Scientist: The target is elongation factor Tu from Paenibacillaceae, possibly a single domain of it: MFELEVKDVFKITGRGYVIAGEITESGAILRNGDTLVNKEDREQKIEVNSIEMLNYGSASRKLNHIGFLTDISDEAAKALVGKRLCKK

The starting binder is an antibody Fv: VH: DVQLKQSGSSLVQPSQSLSVTCTVSGFPFNKHGVHWVRQSPGKGLEWLGVITRNGKPDYNAAFISRLSITKDNSKSQVFFKMNSLQARDTAIYYCARDGDGPSGPINMGYWGQGTSVTVSS VL: DIQVTQTPSSLSASLGGKVTITCKTSQDPFFYFAWYQHKPGKGPRLLIHYASILLPGIPSRFSGSGSGRDYSFSISNLEPEDIATYYCLQTINQATFGGGTKLEIK

Where does it sit?

Colleague: On a patch of strands and loops, including the target's F10 to R15 and E52 to Y56. Binder residues carry HC or LC for heavy or light chain, numbered sequentially along each. Every structure and binding verdict here is predicted from a modelled interface, not measured.

Scientist: Take HC P102I with LC Y32R/N93V. HC P102 grazes target R15 and L69. LC Y32 rests on target F10 and I12 and hydrogen-bonds to E52, while LC N93 bonds to target K11 and T13. Is binding diminished?

Colleague: Yes, predicted binding is greatly diminished, so the starting design remains the parent. No reliable pose emerges. Arginine may suit that partly greasy patch poorly, but any of the changes could be responsible.

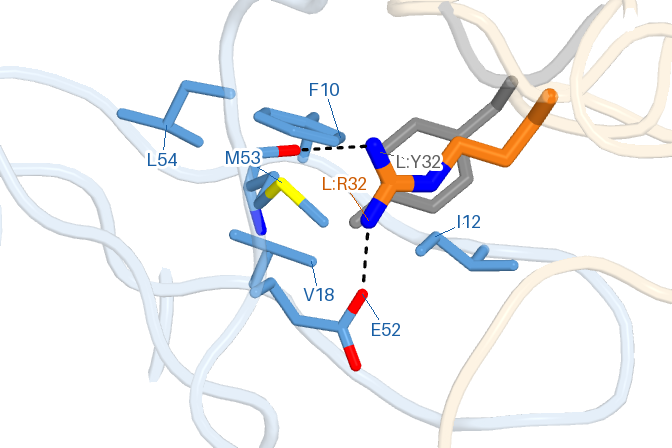
LC Y32R near target F10, I12 and E52, with the old side chain gray, the new one orange and target residues blue. Here and below, any dashes link polar atoms that lie close in one sampled model; a bond that most other predictions lack is treated as absent in the text.

Scientist: In HC N54R/G104A with LC F30V, the old HC N54 brushes target D71, the HC G104 backbone bonds to target R15 and E52, and LC F30 lies against target F10 and Y56. Would swapping the parent for this design improve our hit?

Colleague: Yes, a predicted improvement, and it becomes the parent. HC R54 forms a salt bridge with target D71. HC A104 keeps the bond to target E52 and nestles against E52 and L69. LC V30 retains target F10, LC Y32 gains target L54, and LC N93 loses a bond to target K11. Charge pairing and the added methyl may both help, though neither is isolated here.

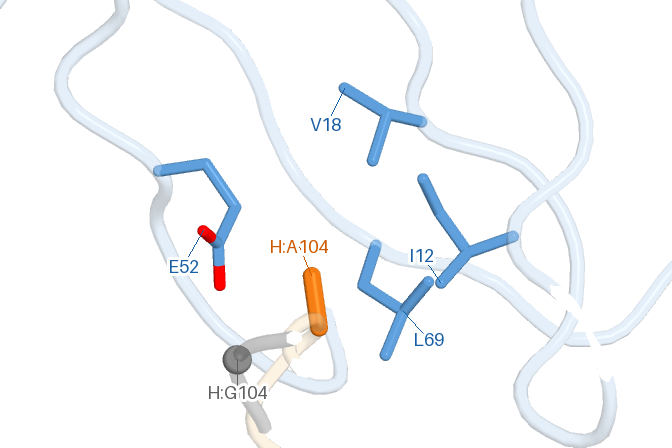
HC G104A among target I12, V18, E52 and L69.

Scientist: Consider HC D58G/S103L/N107H. HC D58 makes a salt bridge with target K11, the HC S103 backbone bonds to target R15, and HC N107 just reaches that arginine. Is this worth pursuing for binding?

Colleague: No, it is predicted to bind far worse, and its placement is uncertain. Glycine cannot pair with the target's lysine, a plausible cost, although the bulkier leucine or histidine could also interfere.

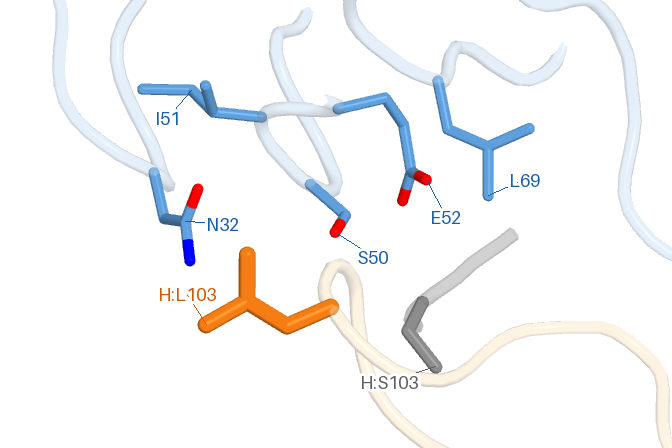
HC S103L laid onto the parent's pose, near target S50, E52 and L69.

Scientist: HC G99Y comes with LC Y50N/A95Q. HC G99 skims target R15, LC Y50 hydrogen-bonds to target E52, and LC A95 holds target T13 through packing and a backbone bond. Verdict?

Colleague: Strongly detrimental in the prediction, with no trustworthy pose to inspect. Large side chains replacing glycine and alanine might crowd the target's T13 loop.

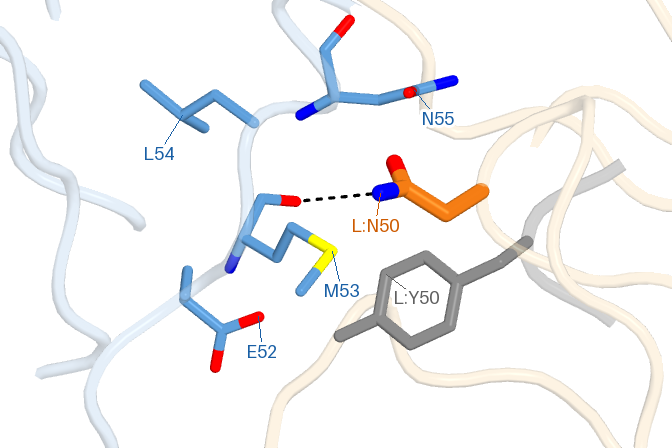
LC Y50N beside target E52, M53, L54 and N55.

Scientist: LC Q94H alone replaces a glutamine that hardly meets target T13. Does it make the association less stable?

Colleague: Yes, the modelled association is less stable. Histidine touches target T13 just as lightly, yet HC S103 loses its backbone bond to target R15 and HC A104 loses its hold on target E52. That suggests an indirect effect on the heavy chain's CDR3 loop.

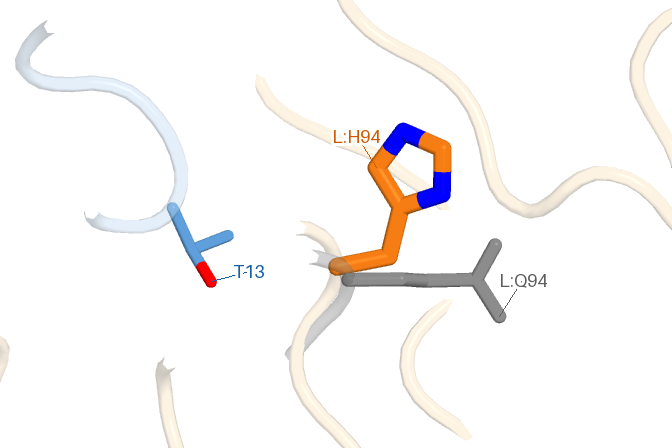
LC Q94H next to target T13.

Scientist: What about LC Y32F? The tyrosine now sits against target I12, V18 and L54 and hydrogen-bonds to E52. Does the change compromise recognition?

Colleague: Yes, predicted recognition is compromised. Phenylalanine keeps target I12 and V18 but loses L54 and the bond to E52. The hydroxyl probably matters because it lets one residue serve both a hydrophobic patch and the neighbouring carboxylate.

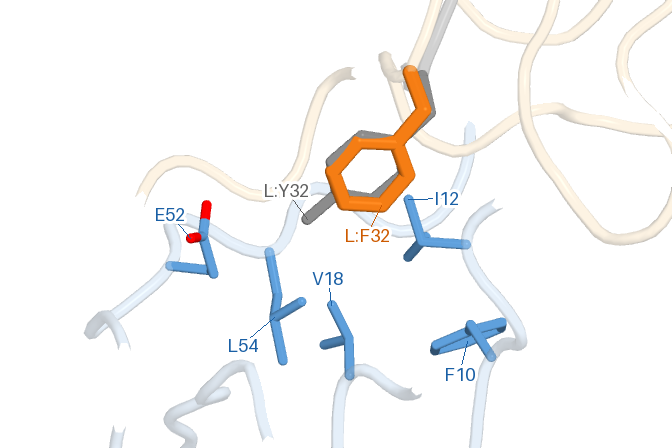
LC Y32F with target I12, V18, E52 and L54.

Scientist: In HC P105Y/I106D with LC Q94H, the old HC P105 backbone bonds to target R15, HC I106 leans on that arginine, and LC Q94 grazes target T13. Is binding diminished?

Colleague: No, predicted binding is enhanced, and all three changes enter the parent. HC D106 now supplies a backbone bond to target R15, while HC Y105 only brushes target E52 and LC H94 target T13. LC Y32 loses its contacts with target E52 and L54, so the contacts alone explain the gain poorly. Negative charge near the arginine may help. Since LC Q94H hurts on its own, the heavy chain pair is the likelier source.

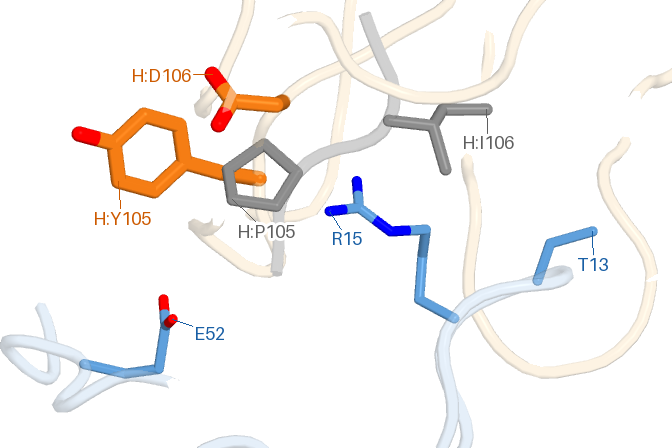
HC P105Y/I106D near target T13, R15 and E52.

Scientist: LC F31G removes a ring that rests on target N55. Would adopting it improve our hit?

Colleague: Yes, a computed improvement, making this the parent. Glycine scarcely touches target N55, but other contacts appear: HC S103 hydrogen-bonds to target E52, HC A104 packs against target I12, and LC D28 bonds to the backbone of target G57. Less bulk, or a freer backbone, probably lets the binder settle more snugly.

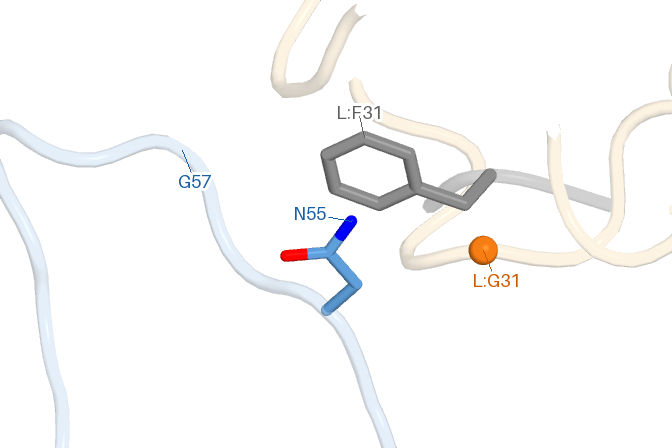
LC F31G beside target N55 and G57.

Scientist: HC R53K replaces an arginine salt-bridged to target D71. Is it worth pursuing?

Colleague: Not for binding, which is predicted to be about unchanged, so the parent stays. Lysine finds no lasting contact. HC R54 also pairs with target D71, which may make this bridge dispensable.

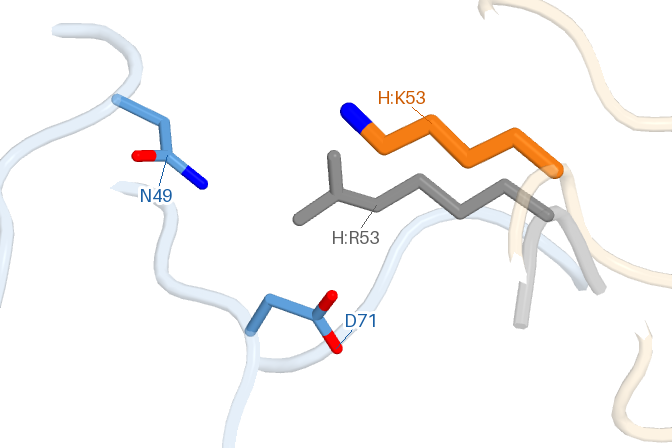
HC R53K near target N49 and D71.

Scientist: LC Y50H replaces a tyrosine that lies against target M53 and hydrogen-bonds to its backbone. Verdict?

Colleague: Neutral in the prediction, and the parent keeps tyrosine. Histidine makes the same contacts, presumably because it too offers a flat ring with a hydrogen-bond donor.

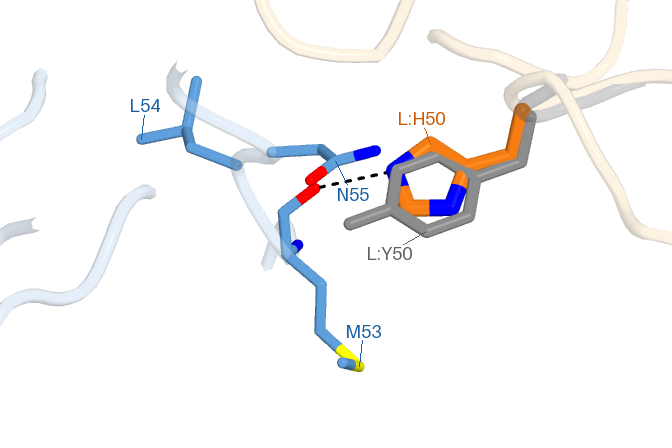
LC Y50H alongside target M53, L54 and N55.

Scientist: Now LC Y32F/Y50S/A95S. In this parent, LC Y32 touches target I12 and L54 and again bonds to E52. LC Y50 holds target M53, and LC A95 target T13. Does the association become less stable?

Colleague: Yes, it is expected to be less stable. LC F32 packs against target I12, V18 and L54 without bonding to E52, LC S50 has no steady partner, and LC V30 loses a backbone bond to target N55. These losses apparently outweigh a new hydrogen bond from LC S95 to target T13 and new contacts from HC Y105 to target E52 and M53.

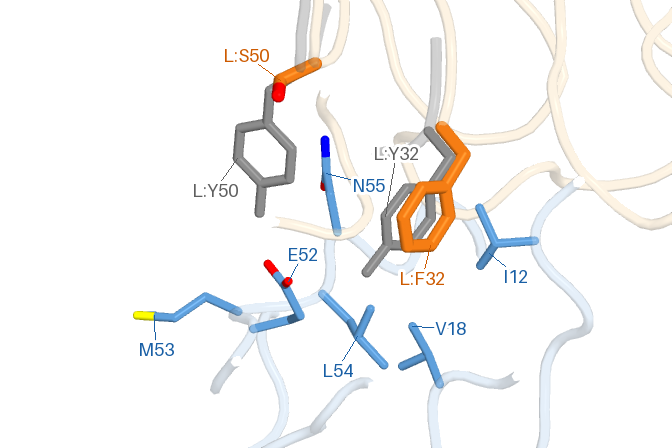
LC Y32F/Y50S with target I12, V18, E52, M53 and L54.

Scientist: For HC P102Y with LC Y50N/T91Q, the old HC P102 backbone bonds to target R15, LC Y50 holds target M53, and the LC T91 backbone bonds to target T13. Is recognition compromised?

Colleague: Yes, severely, by the prediction. The HC Y102 backbone bonds to target S50 instead, and LC N50 lets go of target M53. LC Q91 keeps its bonds and adds packing on target I12, and HC A104 gains a backbone bond to target R15. However, HC S103 loses target E52 and LC I92 loses target F10. The larger residues may shift the loops, while asparagine seems too short to replace the ring.

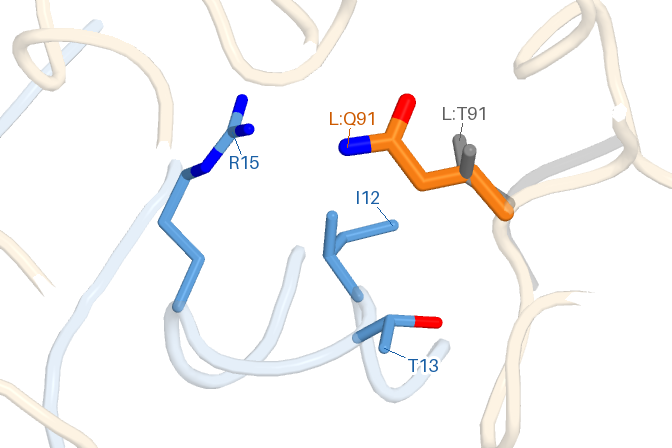
LC T91Q near target I12, T13 and R15.

Scientist: LC Y32A/N93D/A95N replaces the tyrosine on target I12, L54 and E52, the asparagine whose backbone bonds to target K11 and T13, and the alanine on target T13. Is binding diminished?

Colleague: Yes, predicted binding is diminished. LC A32 only just reaches target I12. LC D93 keeps the backbone bonds, LC N95 adds a bond to target T13, and HC Y105 gains target E52 and M53. But HC A104 loses target I12, LC V30 its bond to target N55, and LC I92 target F10. The missing ring is a likely contributor.

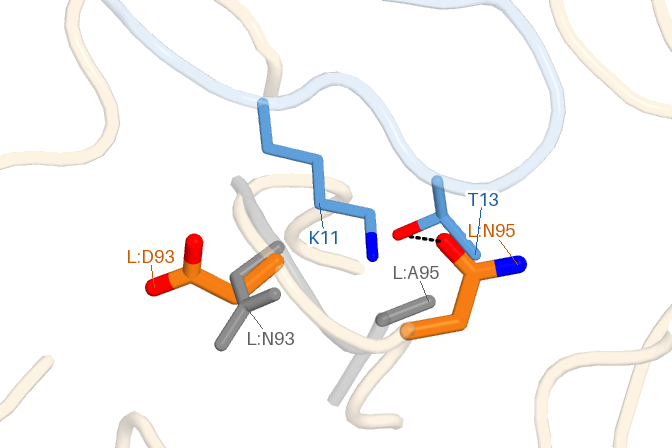
LC N93D/A95N beside target K11 and T13.

Scientist: In HC A104H with LC I92D/N93I, the old HC A104 fits against target I12 and L69 and bonds to E52. LC I92 covers target F10, and LC N93 bonds to target K11 and T13. Would this swap improve our hit?

Colleague: No, a large predicted setback, with no dependable pose. Histidine may overfill the alanine's space, and aspartate is probably a poor partner for the target's phenylalanine.

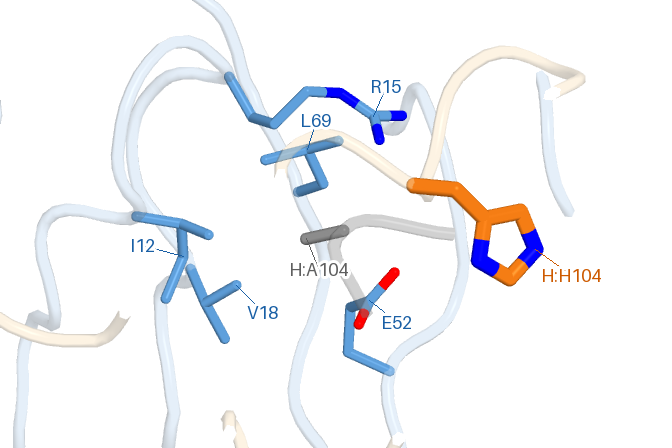
HC A104H laid onto the parent's pose, among target I12, R15, E52 and L69.

Scientist: HC R54N restores asparagine where arginine packs against target D71 and forms a salt bridge. Is that worth pursuing?

Colleague: Not for binding, which is computed to be about the same, so arginine stays. Asparagine hydrogen-bonds to target D71, which may suffice with HC R53 next door.

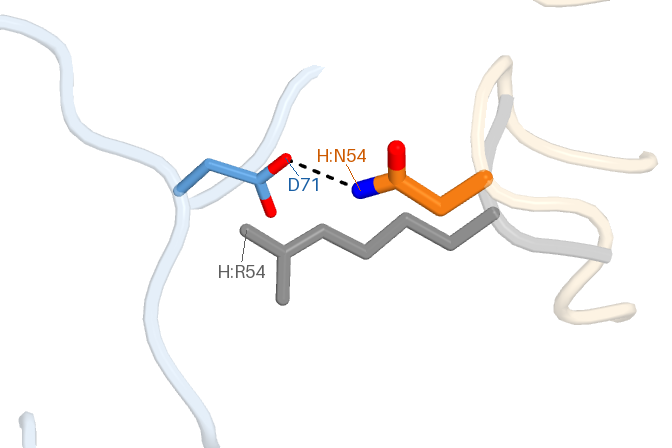
HC R54N next to target D71.

Scientist: HC R53K/P102S comes with LC Y50S. HC R53 pairs with target D71, the HC P102 backbone bonds to target R15, and LC Y50 holds target M53. Verdict?

Colleague: Strongly detrimental to predicted binding. None of the new residues keeps a steady contact. HC R54 also loses its packing on target D71, HC S103 its bond to target E52, and LC I92 its contact with target F10. HC R53K alone is neutral, so suspicion falls on the serines, which may loosen a proline-braced loop and leave target M53 uncovered.

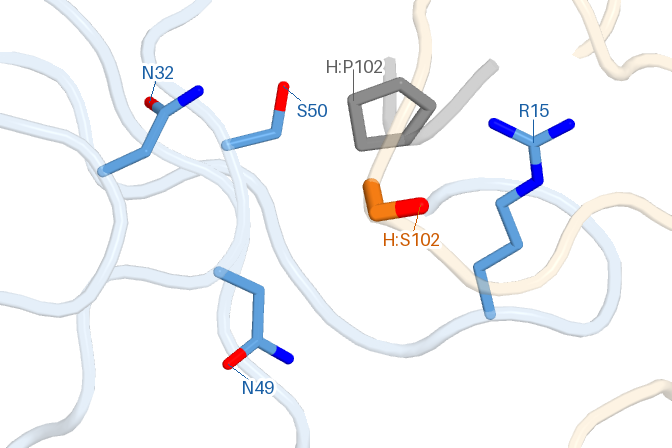
HC P102S near target R15, N49 and S50.

Scientist: Which design is best overall?

Colleague: The one carrying HC N54R/G104A/P105Y/I106D and LC F30V/F31G/Q94H. Its interface is confidently modelled, and it is predicted to bind far better than the start: VH: DVQLKQSGSSLVQPSQSLSVTCTVSGFPFNKHGVHWVRQSPGKGLEWLGVITRRGKPDYNAAFISRLSITKDNSKSQVFFKMNSLQARDTAIYYCARDGDGPSAYDNMGYWGQGTSVTVSS VL: DIQVTQTPSSLSASLGGKVTITCKTSQDPVGYFAWYQHKPGKGPRLLIHYASILLPGIPSRFSGSGSGRDYSFSISNLEPEDIATYYCLQTINHATFGGGTKLEIK

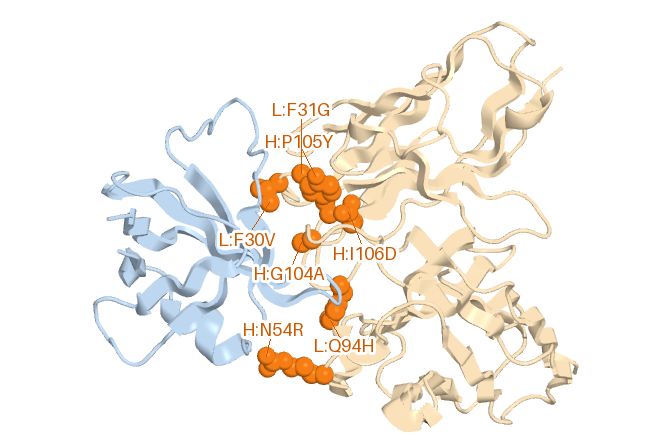
The whole final complex, with the target pale blue, the binder pale orange and side chains that differ from the start as orange spheres.

Scientist: So what does this target want from a binder?

Colleague: The predictions favor a close fit around target T13 and G14, with backbone bonds from LC T91, N93 and A95 and packing from HC H35, W47, V50 and T52. Acidic side chains meet the flanking charges, HC D58 at target K11 and HC D98 at target R15, and the backbone of HC P102, S103 and D106 also holds that arginine.

They favor tyrosine at LC 32, spanning target I12, L54 and E52, and a hydrogen-bonding ring, tyrosine or histidine, at LC 50 against target M53. Hydrophobic LC V30 and I92 cover target F10. Glycine beats phenylalanine at LC 31, and a small alanine appears to suit HC 104. Near target D71, either HC R53 or HC R54 can give up its salt bridge at little predicted cost.

The clearest thing to avoid is losing the LC Y32 hydroxyl. Short polar residues at LC 50, replacements for HC P102 or LC A95, and removal of HC D58 or LC I92 also look unfavorable, though that evidence comes only from combined changes.